# Side-chain replacements in a nanobody against a pyrimidine 5-nucleotidase

The target was pyrimidine 5-nucleotidase from Nosema bombycis.

Target sequence: MKNVNILIILKLVLLTQVKPIQRPMYVPMIENIYPEAFIENKSYSYDKVLIFDIDHTLYKFSDQLHEAEREGHKRVIEKYKNCNPESLYLDGFPIDFDKCYSTFNITPLEYELLEKVDYAKYIQRASSKLINYLSNCKYKKCCFTNGLKWRAQPILQKLEIEEYFDCVIVTSDEGEAPIKKPEEKAYDFVEGLLDVKPGQIYFFDDMLDNIVGAWERGWNGFLVGKEEDLVDLVIRSGLN

Starting nanobody, numbered sequentially like the target: EVQLVESGGGLVQAGGSLRLSCVASGINSPISLMAWYRQPPGNERDWVATIYGDETAYADSVKGRFTVSRDNAKNTLYLQMNSLEPEDTATYYCWDQYNFIWGQGTLVTVSS

A model of the two together, with the target as the first chain:
């Protein structure tokens, strides 16, 4: 009787675990901490890996989103006006997020929740050109963002491209000085996570400082200019 | 046809200076990111310096000694190299991101 009950429970567990693993895995940058499940999904060709920034790379700058973010920061400034926060900001945006976290004594996630920005409201579906490229691309593809999962996930879902990535490497929503680009530890994390050589990495980002960080390590870094079509740039880099 | 032609390489004593040029021909492209790379004998090609519009960036090994600049009227990229050391010995290459082309390189030898 107990053995029959155990087999029924095991059969139910197996049936519930037949469901496909949902892609992508969101991986916070925490020094030397890598999820085991991601390592087990290394089934692609490993001669090249594509890594994309999200903001202003997978979608273009939007004045509307920029102003919504400015209003979000105003809400944080108002909440912490007793901390004399004005010197932490330039033109309504943080000069250094880490100083905001430490001065207000809050986590990155607590800051983002206070902003109350509905990112998806300002994002539209990705171009058919980008969706077609990503859906047919044979290389391992990851995102590498200084954003939190709280930001990255709704943006990628609204773009309708989330499913094409093997992982999304995000900034940790805890601590006062999370690892981020262009800090060396951010690139160390990516190399450790993917277990690839620098020359196998093709990195696309709109921020020159982030690309410089990649170049210093021997990555293949490419700057996504404001007027640059991402797919055209990726194809020109030899990643048909 | 788009081409990049480097010049200005040669033999120079340690502590000396040299100015490299990269002339771009056949380019009718928008403003592009351009860079200098170098390949030391027996080694891989290393990034040296980049210019994009008014922005410049330098590898840590050359920061403060090398200056990249651009003359848009002449379609020419420059690399001013000061306080040269023997470890700066390499073939220097010009690169253009928009067209994905390299120059043929110019050899710089820094003697001790």

However plausible, the structures and binding effects described here were computed, not measured.

1. The first variant changed binder Gln97 to Glu, in CDR3, and was predicted to underperform the starting design by a wide margin. Gln97 had lain against target Phe222 and Leu233 and formed a hydrogen bond to the backbone of Leu223, in a strand. With Glu, no reliable binding arrangement emerged. Glu has nearly the same shape, but is charged and lacks the amide hydrogen donor, so it probably suited neither the backbone nor its nonpolar surroundings. Gln97 was retained.

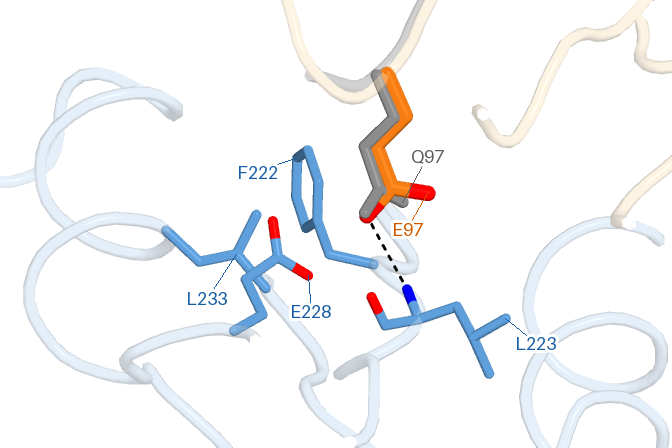
Gln97 to Glu near target Phe222, Leu223, Glu228 and Leu233, with the old side chain gray, the new one orange and target residues blue. Dashes in these pictures mark polar contacts in a single prediction; the text goes by what most predictions agree on, which may be fewer bonds.

2. Changing binder Phe100 to Tyr, also in CDR3, was a predicted improvement. Both rings rested against target Phe222, Arg236 and Ser237, but Tyr no longer touched Leu233. A more polar side chain may have suited this helix end, although no new hydrogen bond appeared to explain the gain. This variant became the running best.

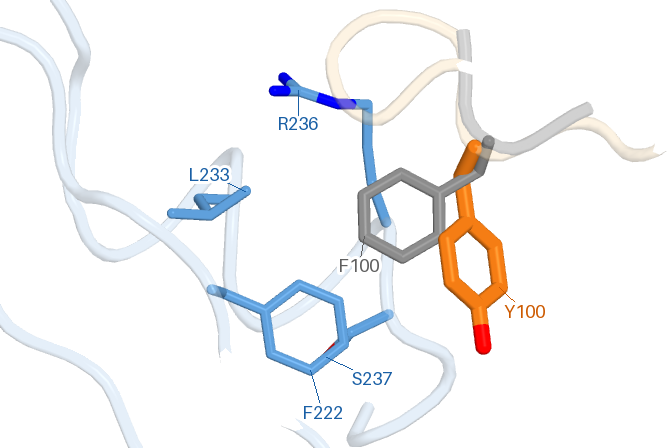
Phe100 to Tyr beside target Phe222, Leu233, Arg236 and Ser237.

3. With binder Ala57 changed to Val, in CDR2, predicted binding was improved. Ala had only grazed target Val212, whereas Val reached both Leu208 and Val212, a helical turn apart. Its extra methyl groups probably filled spare room against this hydrophobic surface. Val57 was carried forward alongside Tyr100.

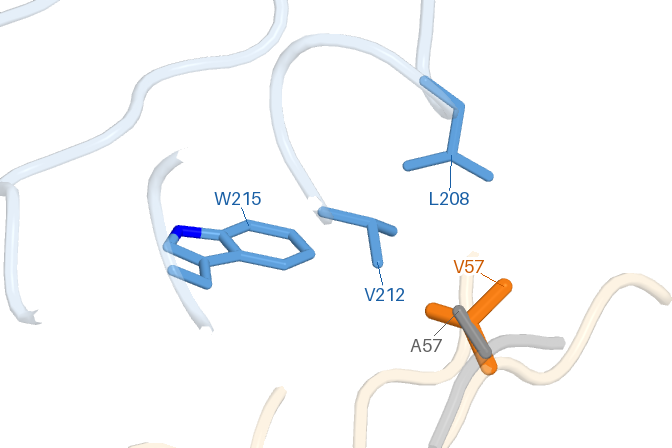
Ala57 to Val beside target Leu208, Val212 and Trp215.

4. The variant changing binder Tyr100 to Asn was computed to outperform the running best. Asn kept contact with target Phe222 and Ser237, and exchanged packing against Arg236 for hydrogen bonds to the backbones of Arg236 and Ser237. Backbone groups at a helix end often lack partners, and a short amide can supply them. That benefit apparently outweighed losing both the ring and the contact between binder Gln97 and target Leu233. The running best now carried Val57 and Asn100.

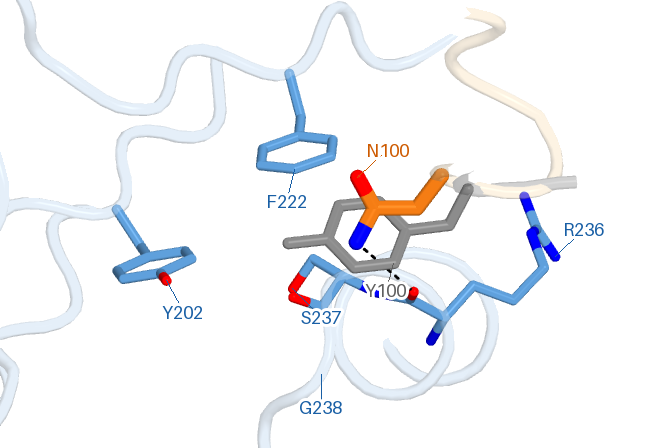
Tyr100 to Asn among target Tyr202, Phe222, Arg236, Ser237 and Gly238.

5. Replacement of binder Leu33 with Phe, in CDR1, was a predicted setback. Both side chains met target Trp215 and Leu223, so the ring found no new partner, while binder Glu55 lost contact with target Leu208. The larger, stiffer side chain may have crowded a space that Leu already filled. Leu33 stayed.

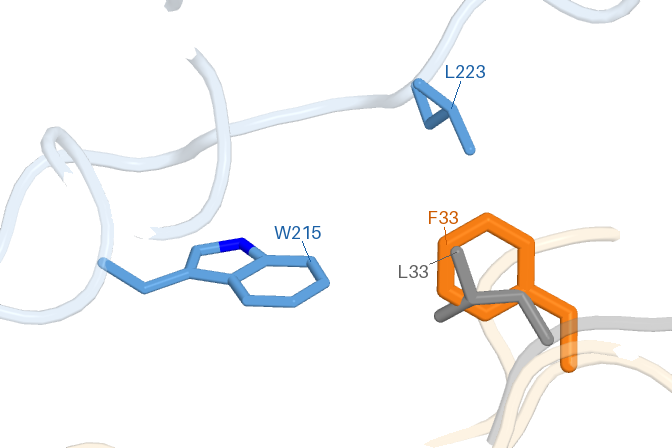
Leu33 to Phe beside target Trp215 and Leu223.

6. Modelled binding was preserved when binder Ser29 was changed to Thr, in CDR1. Neither residue made a lasting contact with the target, so the added methyl group presumably had little to act on. The running best was unchanged.

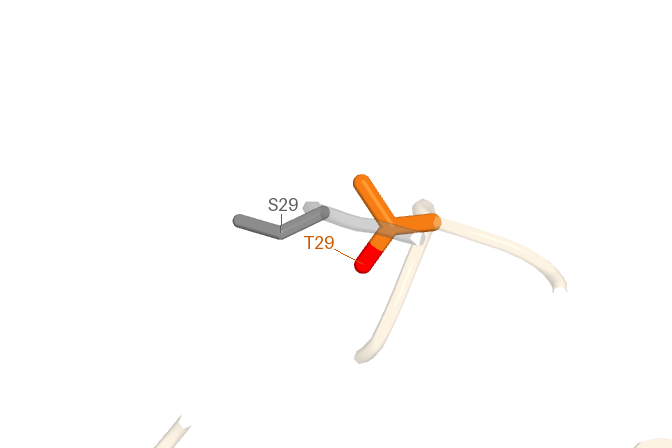
Ser29 to Thr, with no target residue near enough to be drawn.

7. On changing binder Thr50 to Asn, in CDR2, the nanobody was predicted to fall far below the running best. Asn still touched target Trp215, as Thr had, but the hydrogen bond from the backbone of binder framework residue Asp60 to target Glu216 disappeared. A differently shaped side chain against the tryptophan may have shifted how the nanobody sat on this helix. Thr50 was kept.

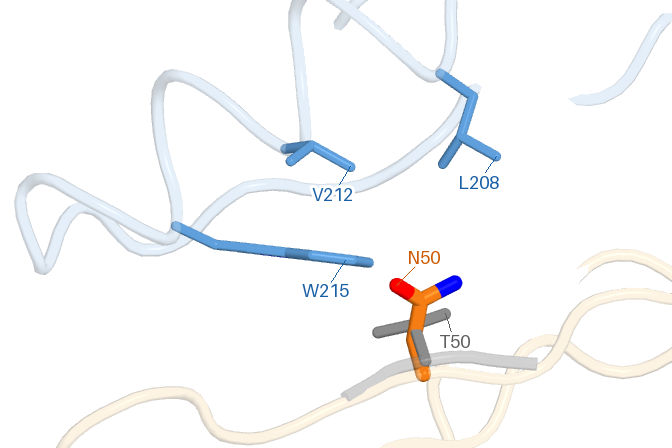
Thr50 to Asn near target Leu208, Val212 and Trp215.

8. Changing binder Tyr52 to Glu, in CDR2, was computed to be neutral. Glu maintained the contact with target Leu223, perhaps through the nonpolar stem of its side chain. The aromatic ring therefore seemed dispensable, but the variant offered no clear gain and was not adopted.

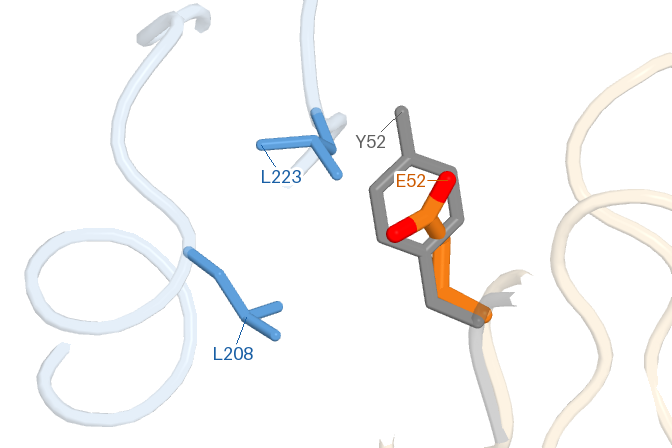
Tyr52 to Glu near target Leu208 and Leu223.

9. Predicted binding held steady with binder Tyr98 changed to Lys, in CDR3. In the running best, Tyr98 both leaned against target Arg236 and hydrogen-bonded to it through the binder backbone. Lys lost the packing but kept the bond, which does not require a particular side chain. That probably explained the tolerance, even of a positive charge near arginine. Tyr98 remained.

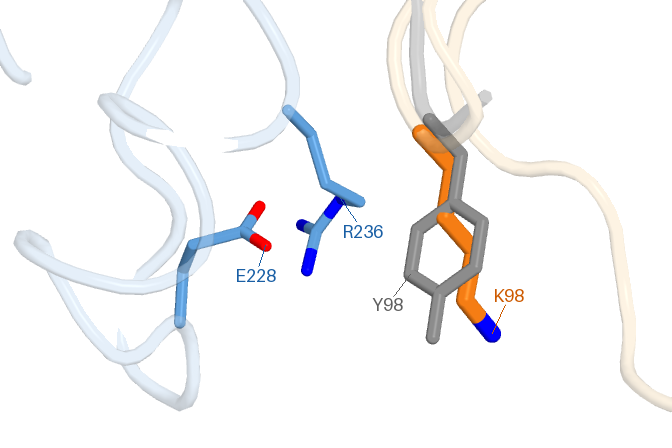
Tyr98 to Lys near target Glu228 and Arg236.

10. The variant changing binder Asn100 to Gln underperformed the running best in the predictions. Gln touched target Phe222, Arg236 and Ser237, and binder Gln97 regained contact with target Leu233, but the hydrogen bonds to the backbones of Arg236 and Ser237 were gone. An extra methylene group probably put the amide out of position, suggesting that length mattered as well as polarity. Asn100 was retained.

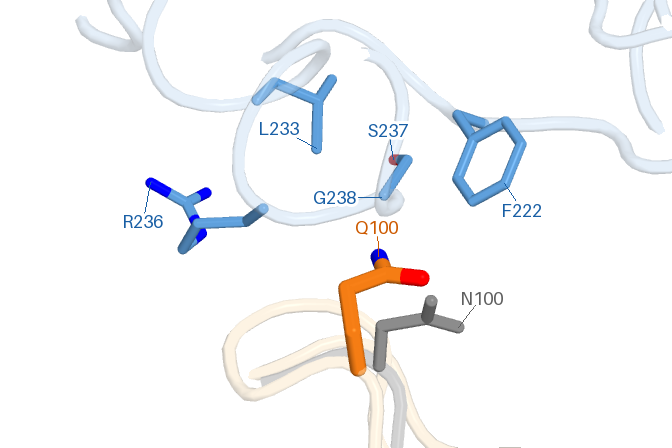
Asn100 to Gln among target Phe222, Leu233, Arg236, Ser237 and Gly238.

11. Replacement of binder Gln97 with Val was a large predicted setback. Val touched target Trp215, giving up the contact with Phe222 and the hydrogen bond to the Leu223 backbone. Elsewhere, binder Leu33, Glu55 and Tyr98 lost their packing against target Trp215, Leu208 and Arg236, respectively, while binder Tyr52 picked up Leu208. Together with the Glu variant, this suggested that the long, neutral amide anchored the whole interface. Gln97 stayed.

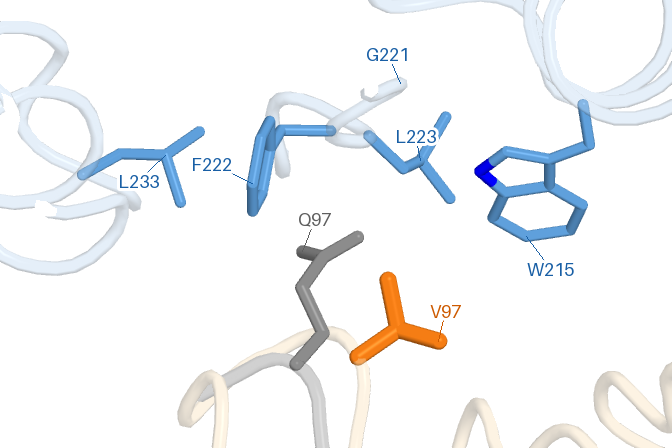
Gln97 to Val among target Trp215, Gly221, Phe222, Leu223 and Leu233.

12. Binding was predicted to be preserved on changing binder Glu55 to Asp, in CDR2. Glu had rested against target Leu208, whereas the shorter Asp only brushed it. This contact between an acidic and a hydrophobic residue evidently contributed little. Glu55 was left in place.

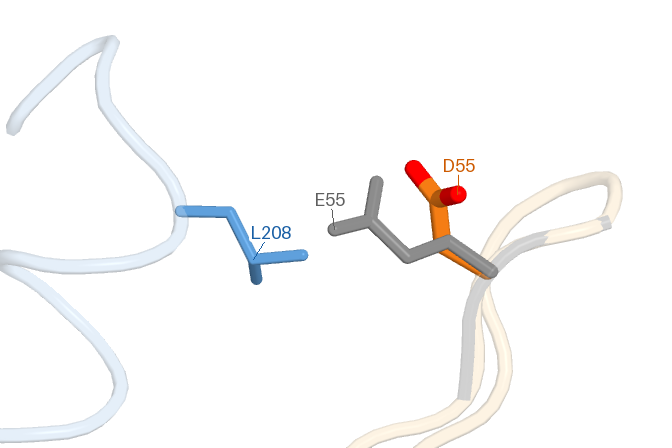
Glu55 to Asp beside target Leu208.

13. With binder Tyr98 changed to Phe, the nanobody was computed to perform like the running best. Phe reproduced both the packing against target Arg236 and the backbone hydrogen bond to it. The hydroxyl group appeared unnecessary, in agreement with the Lys variant. Tyr98 was kept.

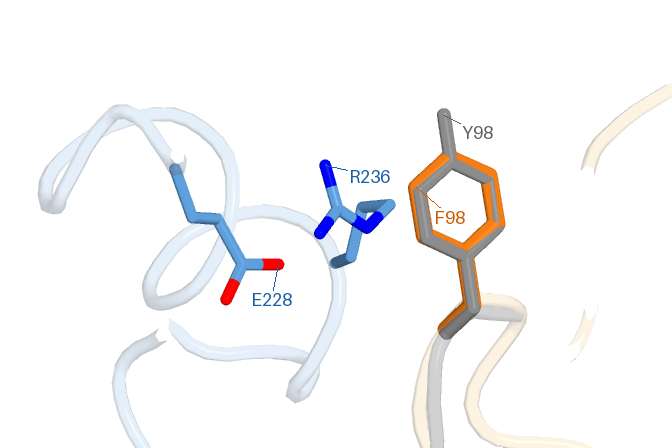
Tyr98 to Phe near target Glu228 and Arg236.

14. Changing binder Thr50 to Ile was a severe setback in the predictions. Contact with target Trp215 persisted, but the backbone bond from binder Asp60 to target Glu216 was lost, as was the bond from binder Asn100 to the target Ser237 backbone. Neither a new hydrogen bond from binder Trp47 to Glu216 nor relief of the like-charge pairing of Asp60 and Glu216 made up for this. Since polar Asn and nonpolar Ile both fared badly, the small size and particular shape of Thr probably mattered more than polarity alone. Thr50 was retained.

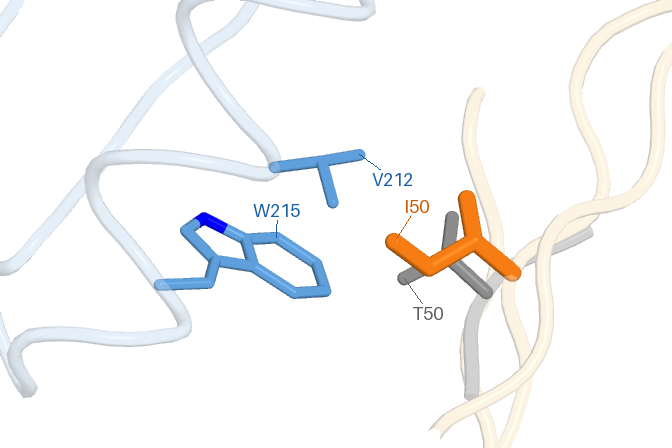
Thr50 to Ile beside target Val212 and Trp215.

The best design overall was the fourth variant, which differed from the start by Ala57 to Val and Phe100 to Asn. It was predicted to bind far better than the starting nanobody, and its interface was modelled with confidence.

Final sequence: EVQLVESGGGLVQAGGSLRLSCVASGINSPISLMAWYRQPPGNERDWVATIYGDETVYADSVKGRFTVSRDNAKNTLYLQMNSLEPEDTATYYCWDQYNNIWGQGTLVTVSS

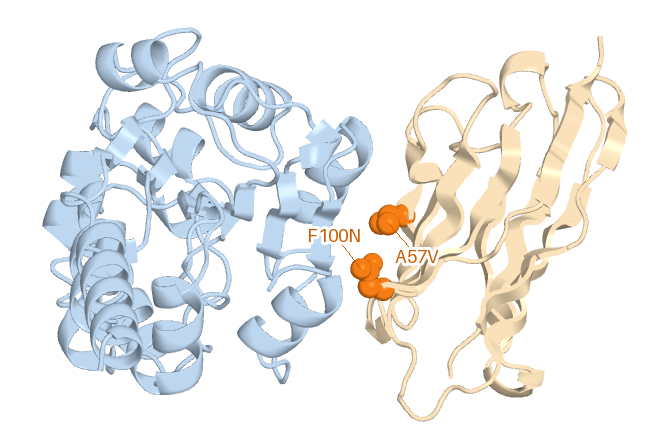
The final complex, with the target pale blue, the binder pale orange and the side chains that differ from the start as orange spheres.

On the target helix bearing Val212, Trp215 and Glu216, the predictions favored closely fitting binder side chains: Val at 57, Leu at 33 and compact Thr at 50. Binder Trp47 and Trp95 added contacts with Trp215 and its surroundings but were never varied. They also favored neutral amides of the proper length to reach the target backbone, with Gln97 at Leu223 and Asn100 at Arg236 and Ser237.

Binder positions 29, 52, 55 and 98 tolerated the replacements tried. The predictions argued against Glu or Val at 97, an aromatic ring at 33, a ring or longer amide at 100, and bulkier residues at 50, where both replacements cost the hydrogen bond between the binder Asp60 backbone and target Glu216.